# Nanobody mutations against a Bdellovibrionales RelE/StbE toxin

The target is a type II toxin-antitoxin system mRNA interferase toxin of the RelE/StbE family, from Bdellovibrionales.

Target sequence: MTQIRNTKKCKKRFKKDIERGLFSREDLIVLKLWAKEMEEFGPKYIEDSYEWRDHALERQWQGYRASCFSTSGRIIYKIIDEKTVEICEVERITPDHDYKK

Starting nanobody, numbered sequentially along the chain: QVQLVESGGGLVQAGGSLTLSCVASGRTFGLLAMGWFRQAPGKEREFVAAIMIILDTTNYADSVKGRFTISRDDAKNTVYLQMNSLKPEETAVYYCAASDNLDRPSNPEKYGYWGQGTQVTVSS

All structures and changes in binding described here are a computer model's predictions, not measurements.

## Contacts around target Lys15 and Leu28

The first mutant carries T57I in CDR2, where the binder's Thr57 rests against Lys15 on a target helix. It is predicted to bind more tightly than the starting design and becomes the current lead. Ile57 keeps the Lys15 contact and also reaches target Lys11 and Phe14, although binder Ile54 loses its contact with target Lys32. Replacing a hydroxyl with a larger hydrocarbon group probably suits a surface formed by an aromatic ring and the nonpolar stems of lysines.

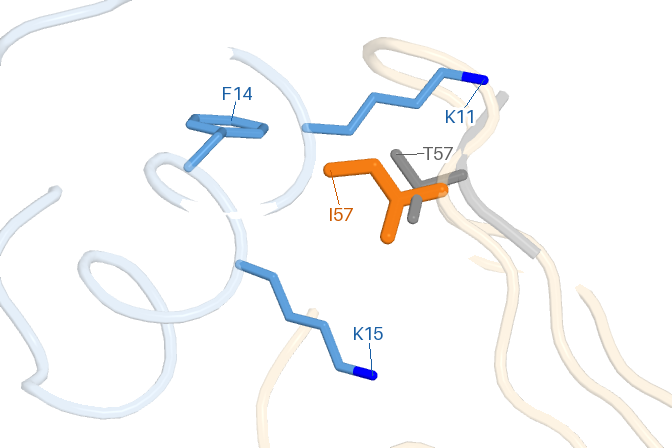
T57I beside target Lys11, Phe14 and Lys15, with the old side chain in gray, the new one in orange and target residues in blue. Only one of the repeated predictions is pictured each time, with dashes for its possible hydrogen bonds; the description keeps to bonds found in a majority of the models.

In CDR3, the mutation L102I replaces a leucine that packs against target Ile18 and Leu28. Predicted binding is essentially unchanged, and the current lead keeps Leu102. The isoleucine touches the same target residues, which suggests that this nonpolar patch is indifferent to where the side chain branches.

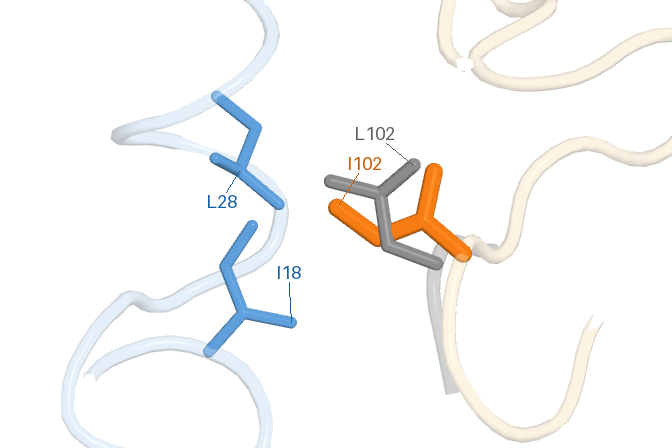
L102I with target Ile18 and Leu28.

The next mutant combines L32E in CDR1 with N59R in CDR2. Binder Leu32 lies against target Leu28, while Asn59 donates or accepts a hydrogen bond at target Lys15. The pair underperforms the current lead in silico by a wide margin and is dropped. The model cannot place this mutant on the target with confidence, so no new contacts can be described. A carboxylate beside a leucine and an arginine near a lysine are both plausible liabilities, but this mutant cannot separate them.

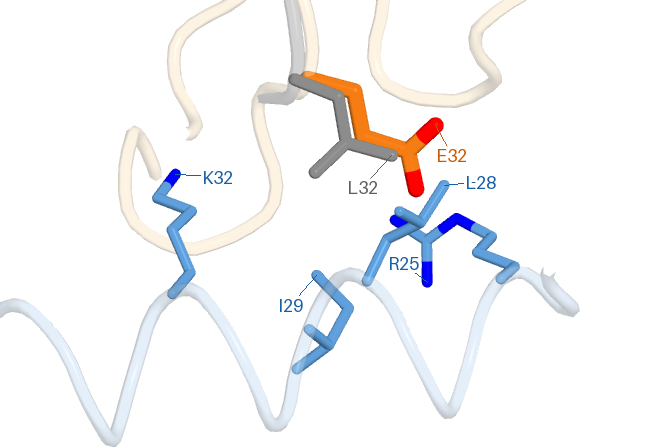
L32E, laid onto the earlier design's pose, with target Arg25, Leu28, Ile29 and Lys32.

I57S puts a small polar residue in place of the binder isoleucine that spans target Lys11, Phe14 and Lys15. This mutant is predicted to bind more weakly, so Ile57 stays. Ser57 makes no consistent contact with the target. Taken with the threonine result, this suggests that position 57 needs enough nonpolar bulk to reach the helix.

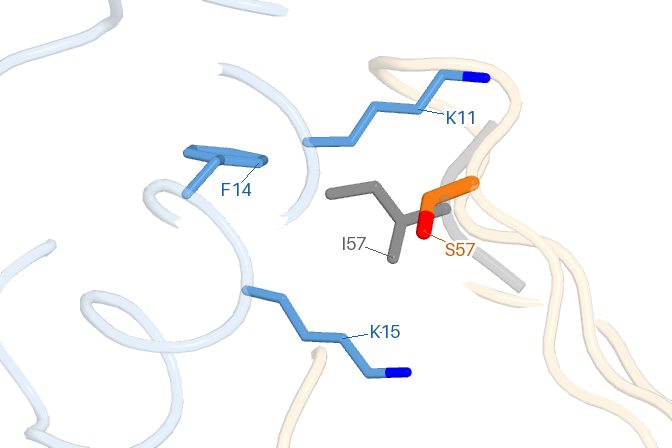
I57S with target Lys11, Phe14 and Lys15.

## CDR2 and CDR3 at the target's strands and helices

L55F in CDR2 is tested together with L102V in CDR3. Binder Leu55 sits against Phe14 of a target helix and Asn6 and Ile93 of the target's strands, while Leu102 touches target Ile18 and Leu28. The double mutant outperforms the current lead in silico, and both mutations are carried forward.

Phe55 retains the leucine's partners and adds target Ile4, Ala35 and Ile75. Val102 touches only Ile18 in this model, and binder Ile57 loses contact with target Lys11. A ring that more fully occupies the largely hydrophobic pocket between helices and strands is an attractive explanation, but neither mutation is tested alone, so the gain belongs to the pair.

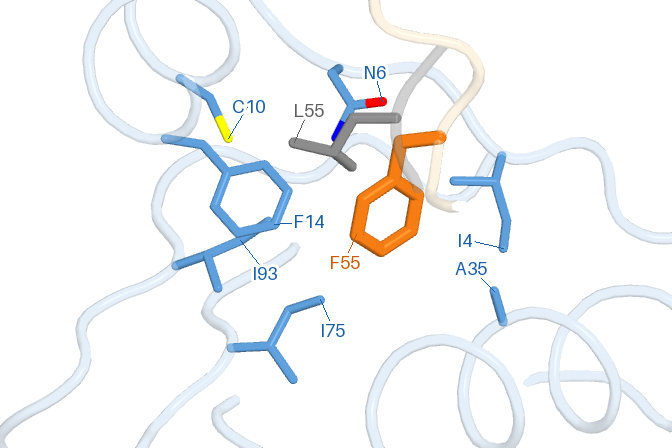
L55F among target Ile4, Asn6, Cys10, Phe14, Ala35, Ile75 and Ile93.

N59R is then made on its own, at a binder asparagine that now only grazes target Lys15. Weaker binding is predicted, and Asn59 is retained. Arg59 comes into marginal contact with target Glu19 without forming a salt bridge. The added positive charge may be unwelcome on a lysine-rich helix, though such faint contacts do not establish a cause. The loss is smaller than with L32E and N59R together, hinting that Glu32 contributed to that result, although the parent designs differ.

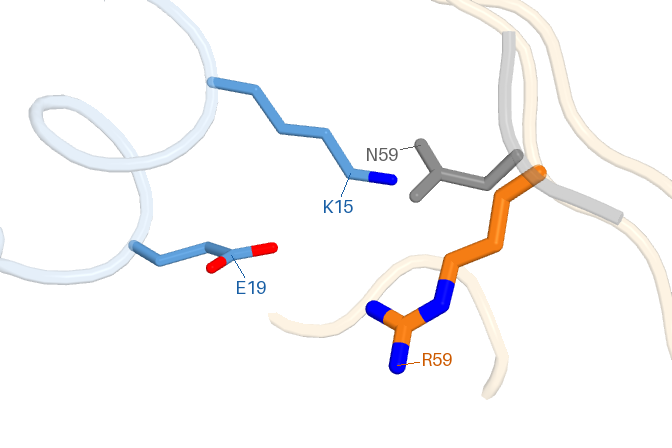
N59R with target Lys15 and Glu19.

## The target helix from Arg25 to Lys36

I53T alters a CDR2 isoleucine that leans on target Lys32. The mutant is predicted to bind more tightly and takes over as the current lead. Thr53 forms a hydrogen bond with Lys32, while binder Phe29 gives up a contact with target Ile29. Threonine keeps the branched shape of isoleucine but offers a hydroxyl, and the gain probably comes from giving the lysine a compact polar partner.

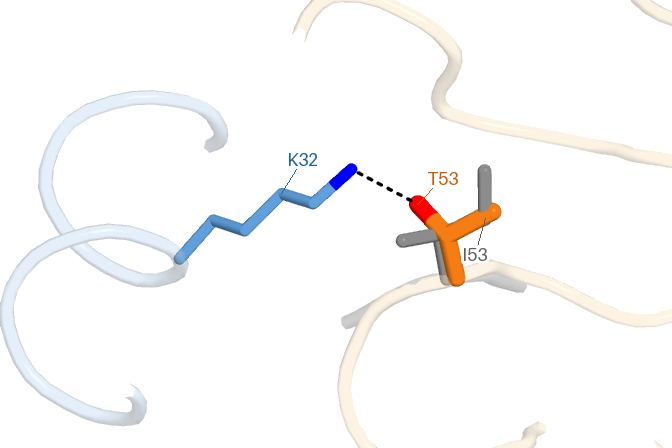
I53T with target Lys32.

In CDR1, G30P replaces a glycine whose backbone hydrogen-bonds to target Arg25. It underperforms the current lead in silico and is not kept. Pro30 lies against target Ile29 and the backbone bond disappears, while binder Asp100 gains packing and a salt bridge with Arg25. These new contacts evidently do not compensate. Proline restricts the backbone and lacks an amide hydrogen, so it may disfavor the loop shape that fits this helix.

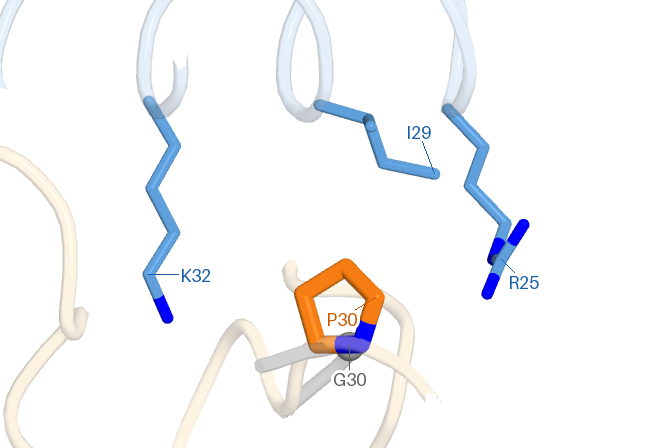
G30P with target Arg25, Ile29 and Lys32.

I54V shortens a CDR2 side chain that contacts target Leu31 and Lys32. The mutant performs about as well as the current lead in silico, and Ile54 remains. Val54 keeps Lys32 and touches target Phe14 and Leu28 in place of Leu31. One set of hydrophobic neighbors appears to substitute for another, so either branched residue serves here.

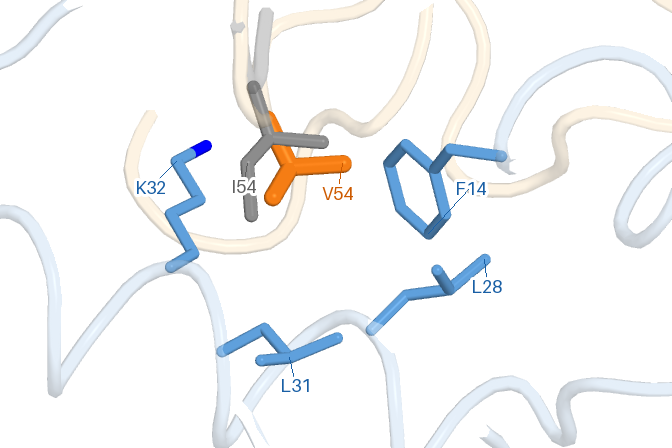
I54V with target Phe14, Leu28, Leu31 and Lys32.

T53Y places a large aromatic residue where the binder's threonine hydrogen-bonds to target Lys32. Predicted binding is much weaker, and the current lead keeps Thr53. Tyr53 packs against the lysine without the hydrogen bond, and binder Phe29 loses its own packing on Lys32. Tyrosine also has a hydroxyl, but probably holds it too far out, and its ring may crowd the neighboring contacts. As with isoleucine, packing on Lys32 seems a poor substitute for the threonine's bond.

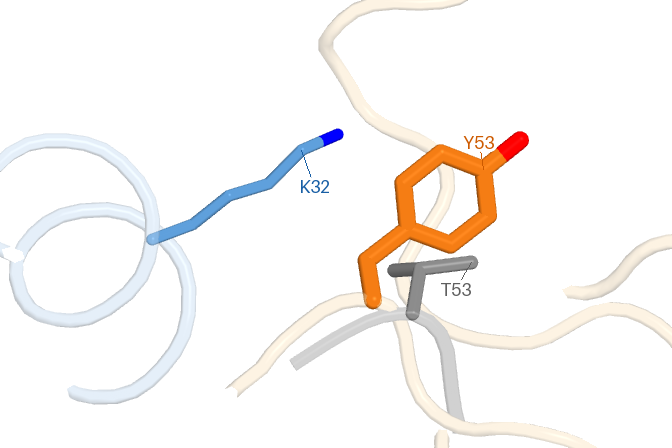
T53Y with target Lys32.

The CDR1 mutation L32I changes the branching of a leucine that covers target Leu28 and Ile29. It makes no appreciable difference to predicted binding and is not adopted. Ile32 holds both contacts and adds target Arg25, while binder Val102 loses touch with target Ile18. These shifts may offset each other, and both isomers supply the nonpolar surface that this face of the helix seems to prefer.

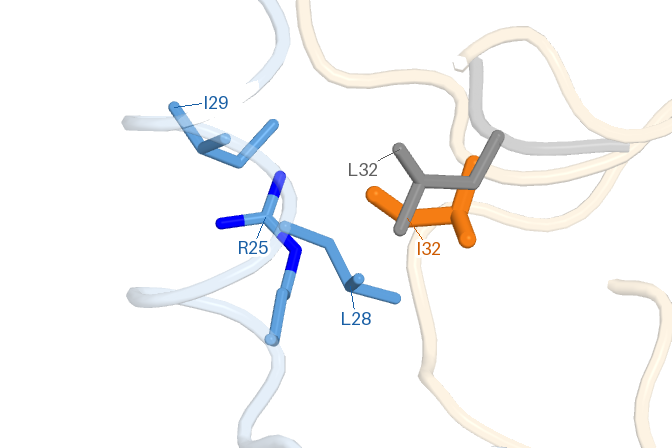
L32I with target Arg25, Leu28 and Ile29.

## The Phe14 pocket and the CDR1 edge

F55R introduces a charge at the binder position surrounded by target Ile4, Asn6, Phe14, Ile75 and Ile93. The mutant underperforms severely in silico, and Phe55 stays. No reliable bound arrangement emerges from the model. The likely problem is the cost of stripping water from a guanidinium group in a mostly hydrophobic pocket, where none of the phenylalanine's partners offers an opposite charge.

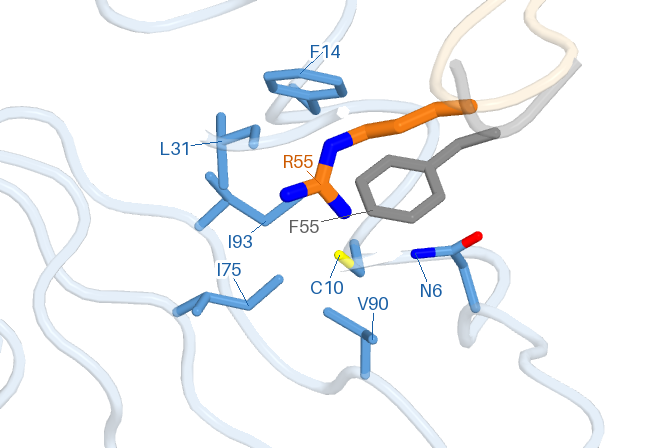
F55R, laid onto the earlier design's pose, with target Asn6, Cys10, Phe14, Leu31, Ile75, Val90 and Ile93.

G30W puts the largest side chain on the CDR1 glycine whose backbone bonds to target Arg25. Predicted binding stays about level with that of the current lead, which retains Gly30. Trp30 rests on target Ile29, the backbone bond is lost, and binder Leu32 gains a contact with Arg25. The position evidently has room for bulk. Because tryptophan and proline both give up the same hydrogen bond, the proline's penalty more plausibly reflects its backbone constraints than that loss alone.

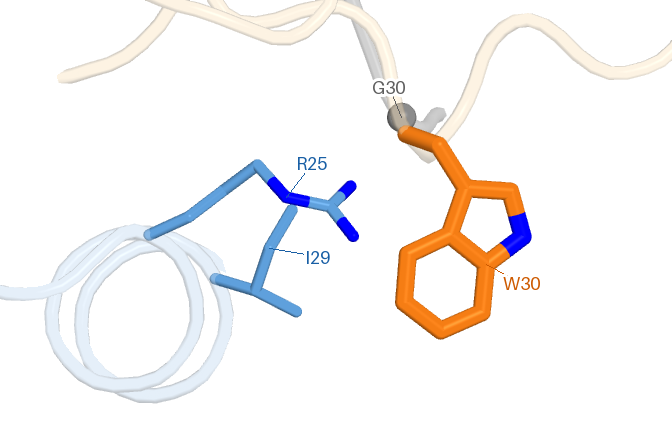
G30W with target Arg25 and Ile29.

F29T and F55M replace two binder aromatics at once. Phe29 in CDR1 packs against target Lys32 and Lys36 and makes a backbone hydrogen bond to Lys32, while Phe55 occupies the pocket lined by target Ile4, Asn6, Phe14, Ile75 and Ile93. This mutant is predicted to bind far more weakly, and neither mutation is kept.

Thr29 preserves only the backbone bond. Met55 still touches Asn6, Phe14 and Ile93 and picks up target Lys11, but no longer reaches Ile4 or Ile75. Binder Thr58 also loses a backbone hydrogen bond to target Lys15. Reduced packing at both sites probably matters, though the share of each is unknown.

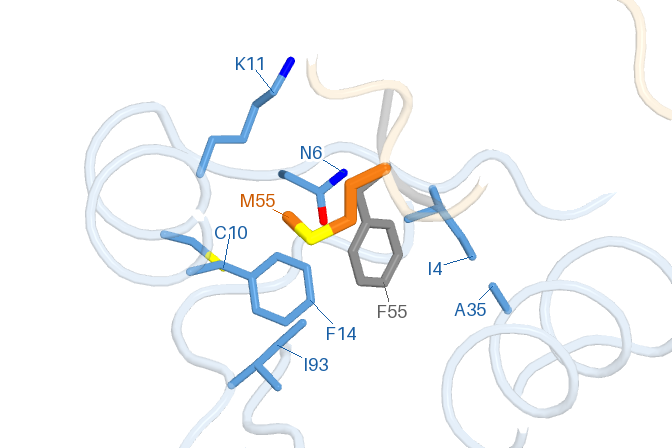
F55M among target Ile4, Asn6, Cys10, Lys11, Phe14, Ala35 and Ile93.

F29P changes only the binder phenylalanine that lies on target Lys32 and Lys36. It underperforms in silico, leaving the current lead in place. Like threonine, proline maintains the backbone bond to Lys32 but loses the packing on both lysines. This suggests that the ring's contact with the lysine stems is useful in itself, although proline may also distort the loop.

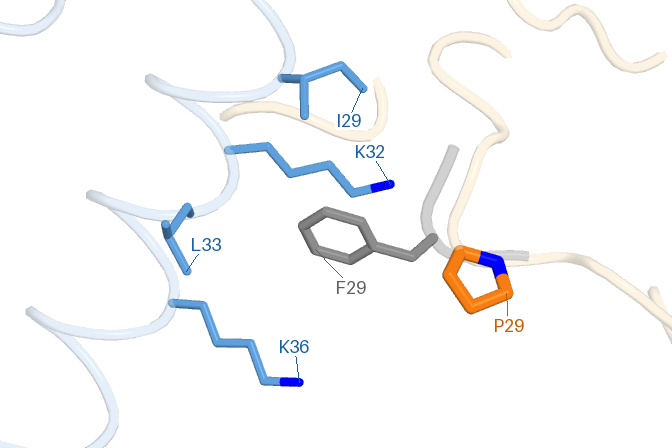
F29P with target Ile29, Lys32, Leu33 and Lys36.

F29W is paired with I54E. Binder Phe29 contacts target Lys32 and Lys36, with its backbone bonded to Lys32, and Ile54 contacts target Leu31 and Lys32. Much weaker binding is predicted for the pair, and both mutations are discarded.

Trp29 keeps the phenylalanine's interactions and extends to target Ile29 and Leu33. Glu54 still touches Lys32, but loses Leu31 and sits close to the like charge of target Glu39. Binder Thr53 loses its hydrogen bond to Lys32, while Phe55 gains a backbone bond to target Asn6 and a contact with Leu31. Charge repulsion and the lost threonine bond could outweigh the added packing, but the effect of tryptophan alone remains unresolved.

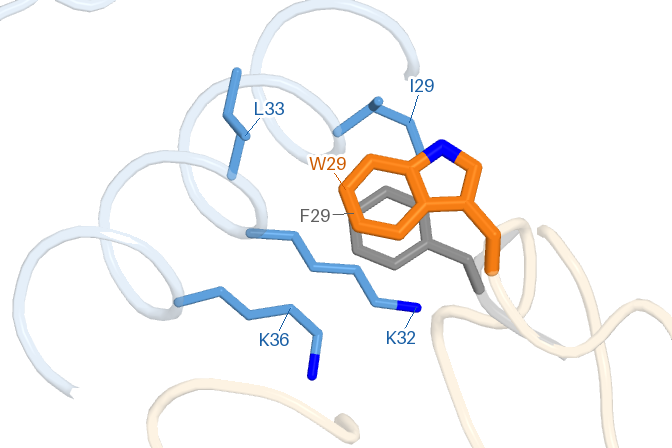
F29W with target Ile29, Lys32, Leu33 and Lys36.

## The complete interface

The best design overall carries I53T, L55F, T57I and L102V. It is predicted to bind much more tightly than the starting nanobody, and its modelled interface is moderately confident.

Final sequence: QVQLVESGGGLVQAGGSLTLSCVASGRTFGLLAMGWFRQAPGKEREFVAAIMTIFDITNYADSVKGRFTISRDDAKNTVYLQMNSLKPEETAVYYCAASDNVDRPSNPEKYGYWGQGTQVTVSS

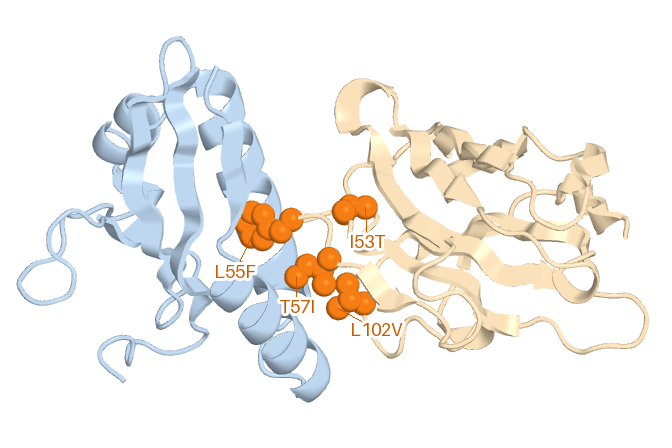
The final complex, with the target in pale blue, the binder in pale orange and the side chains that differ from the start as orange spheres.

The predictions favor a hydrophobic CDR2 anchor. At binder position 55 they favor phenylalanine, which reaches target Ile4, Asn6, Phe14, Ile75 and Ile93, although its gain is seen only alongside Val102. Position 57 does best with isoleucine against target Lys11, Phe14 and Lys15, and position 54 accepts isoleucine or valine.

Target Lys32 is the main polar focus. The favored arrangement gives it a hydrogen bond from binder Thr53, backbone bonds from binder Phe29 and Leu31, and the Phe29 ring along its stem. Aliphatic residues suit binder position 32, against target Leu28 and Ile29, and position 102, against target Ile18 and Leu28. The final model also shows a salt bridge from framework Asp74 to target Lys36, whose importance is untested.

The predictions argue against arginine at binder positions 55 and 59, tyrosine at 53, serine at 57 and proline at 29 or 30. Glutamate at 32 or 54 is also suspect, though each appears only in a double mutant. Overall, they favor well-fitted nonpolar side chains on the target's hydrophobic patches and a small hydrogen-bonding partner for its Lys32.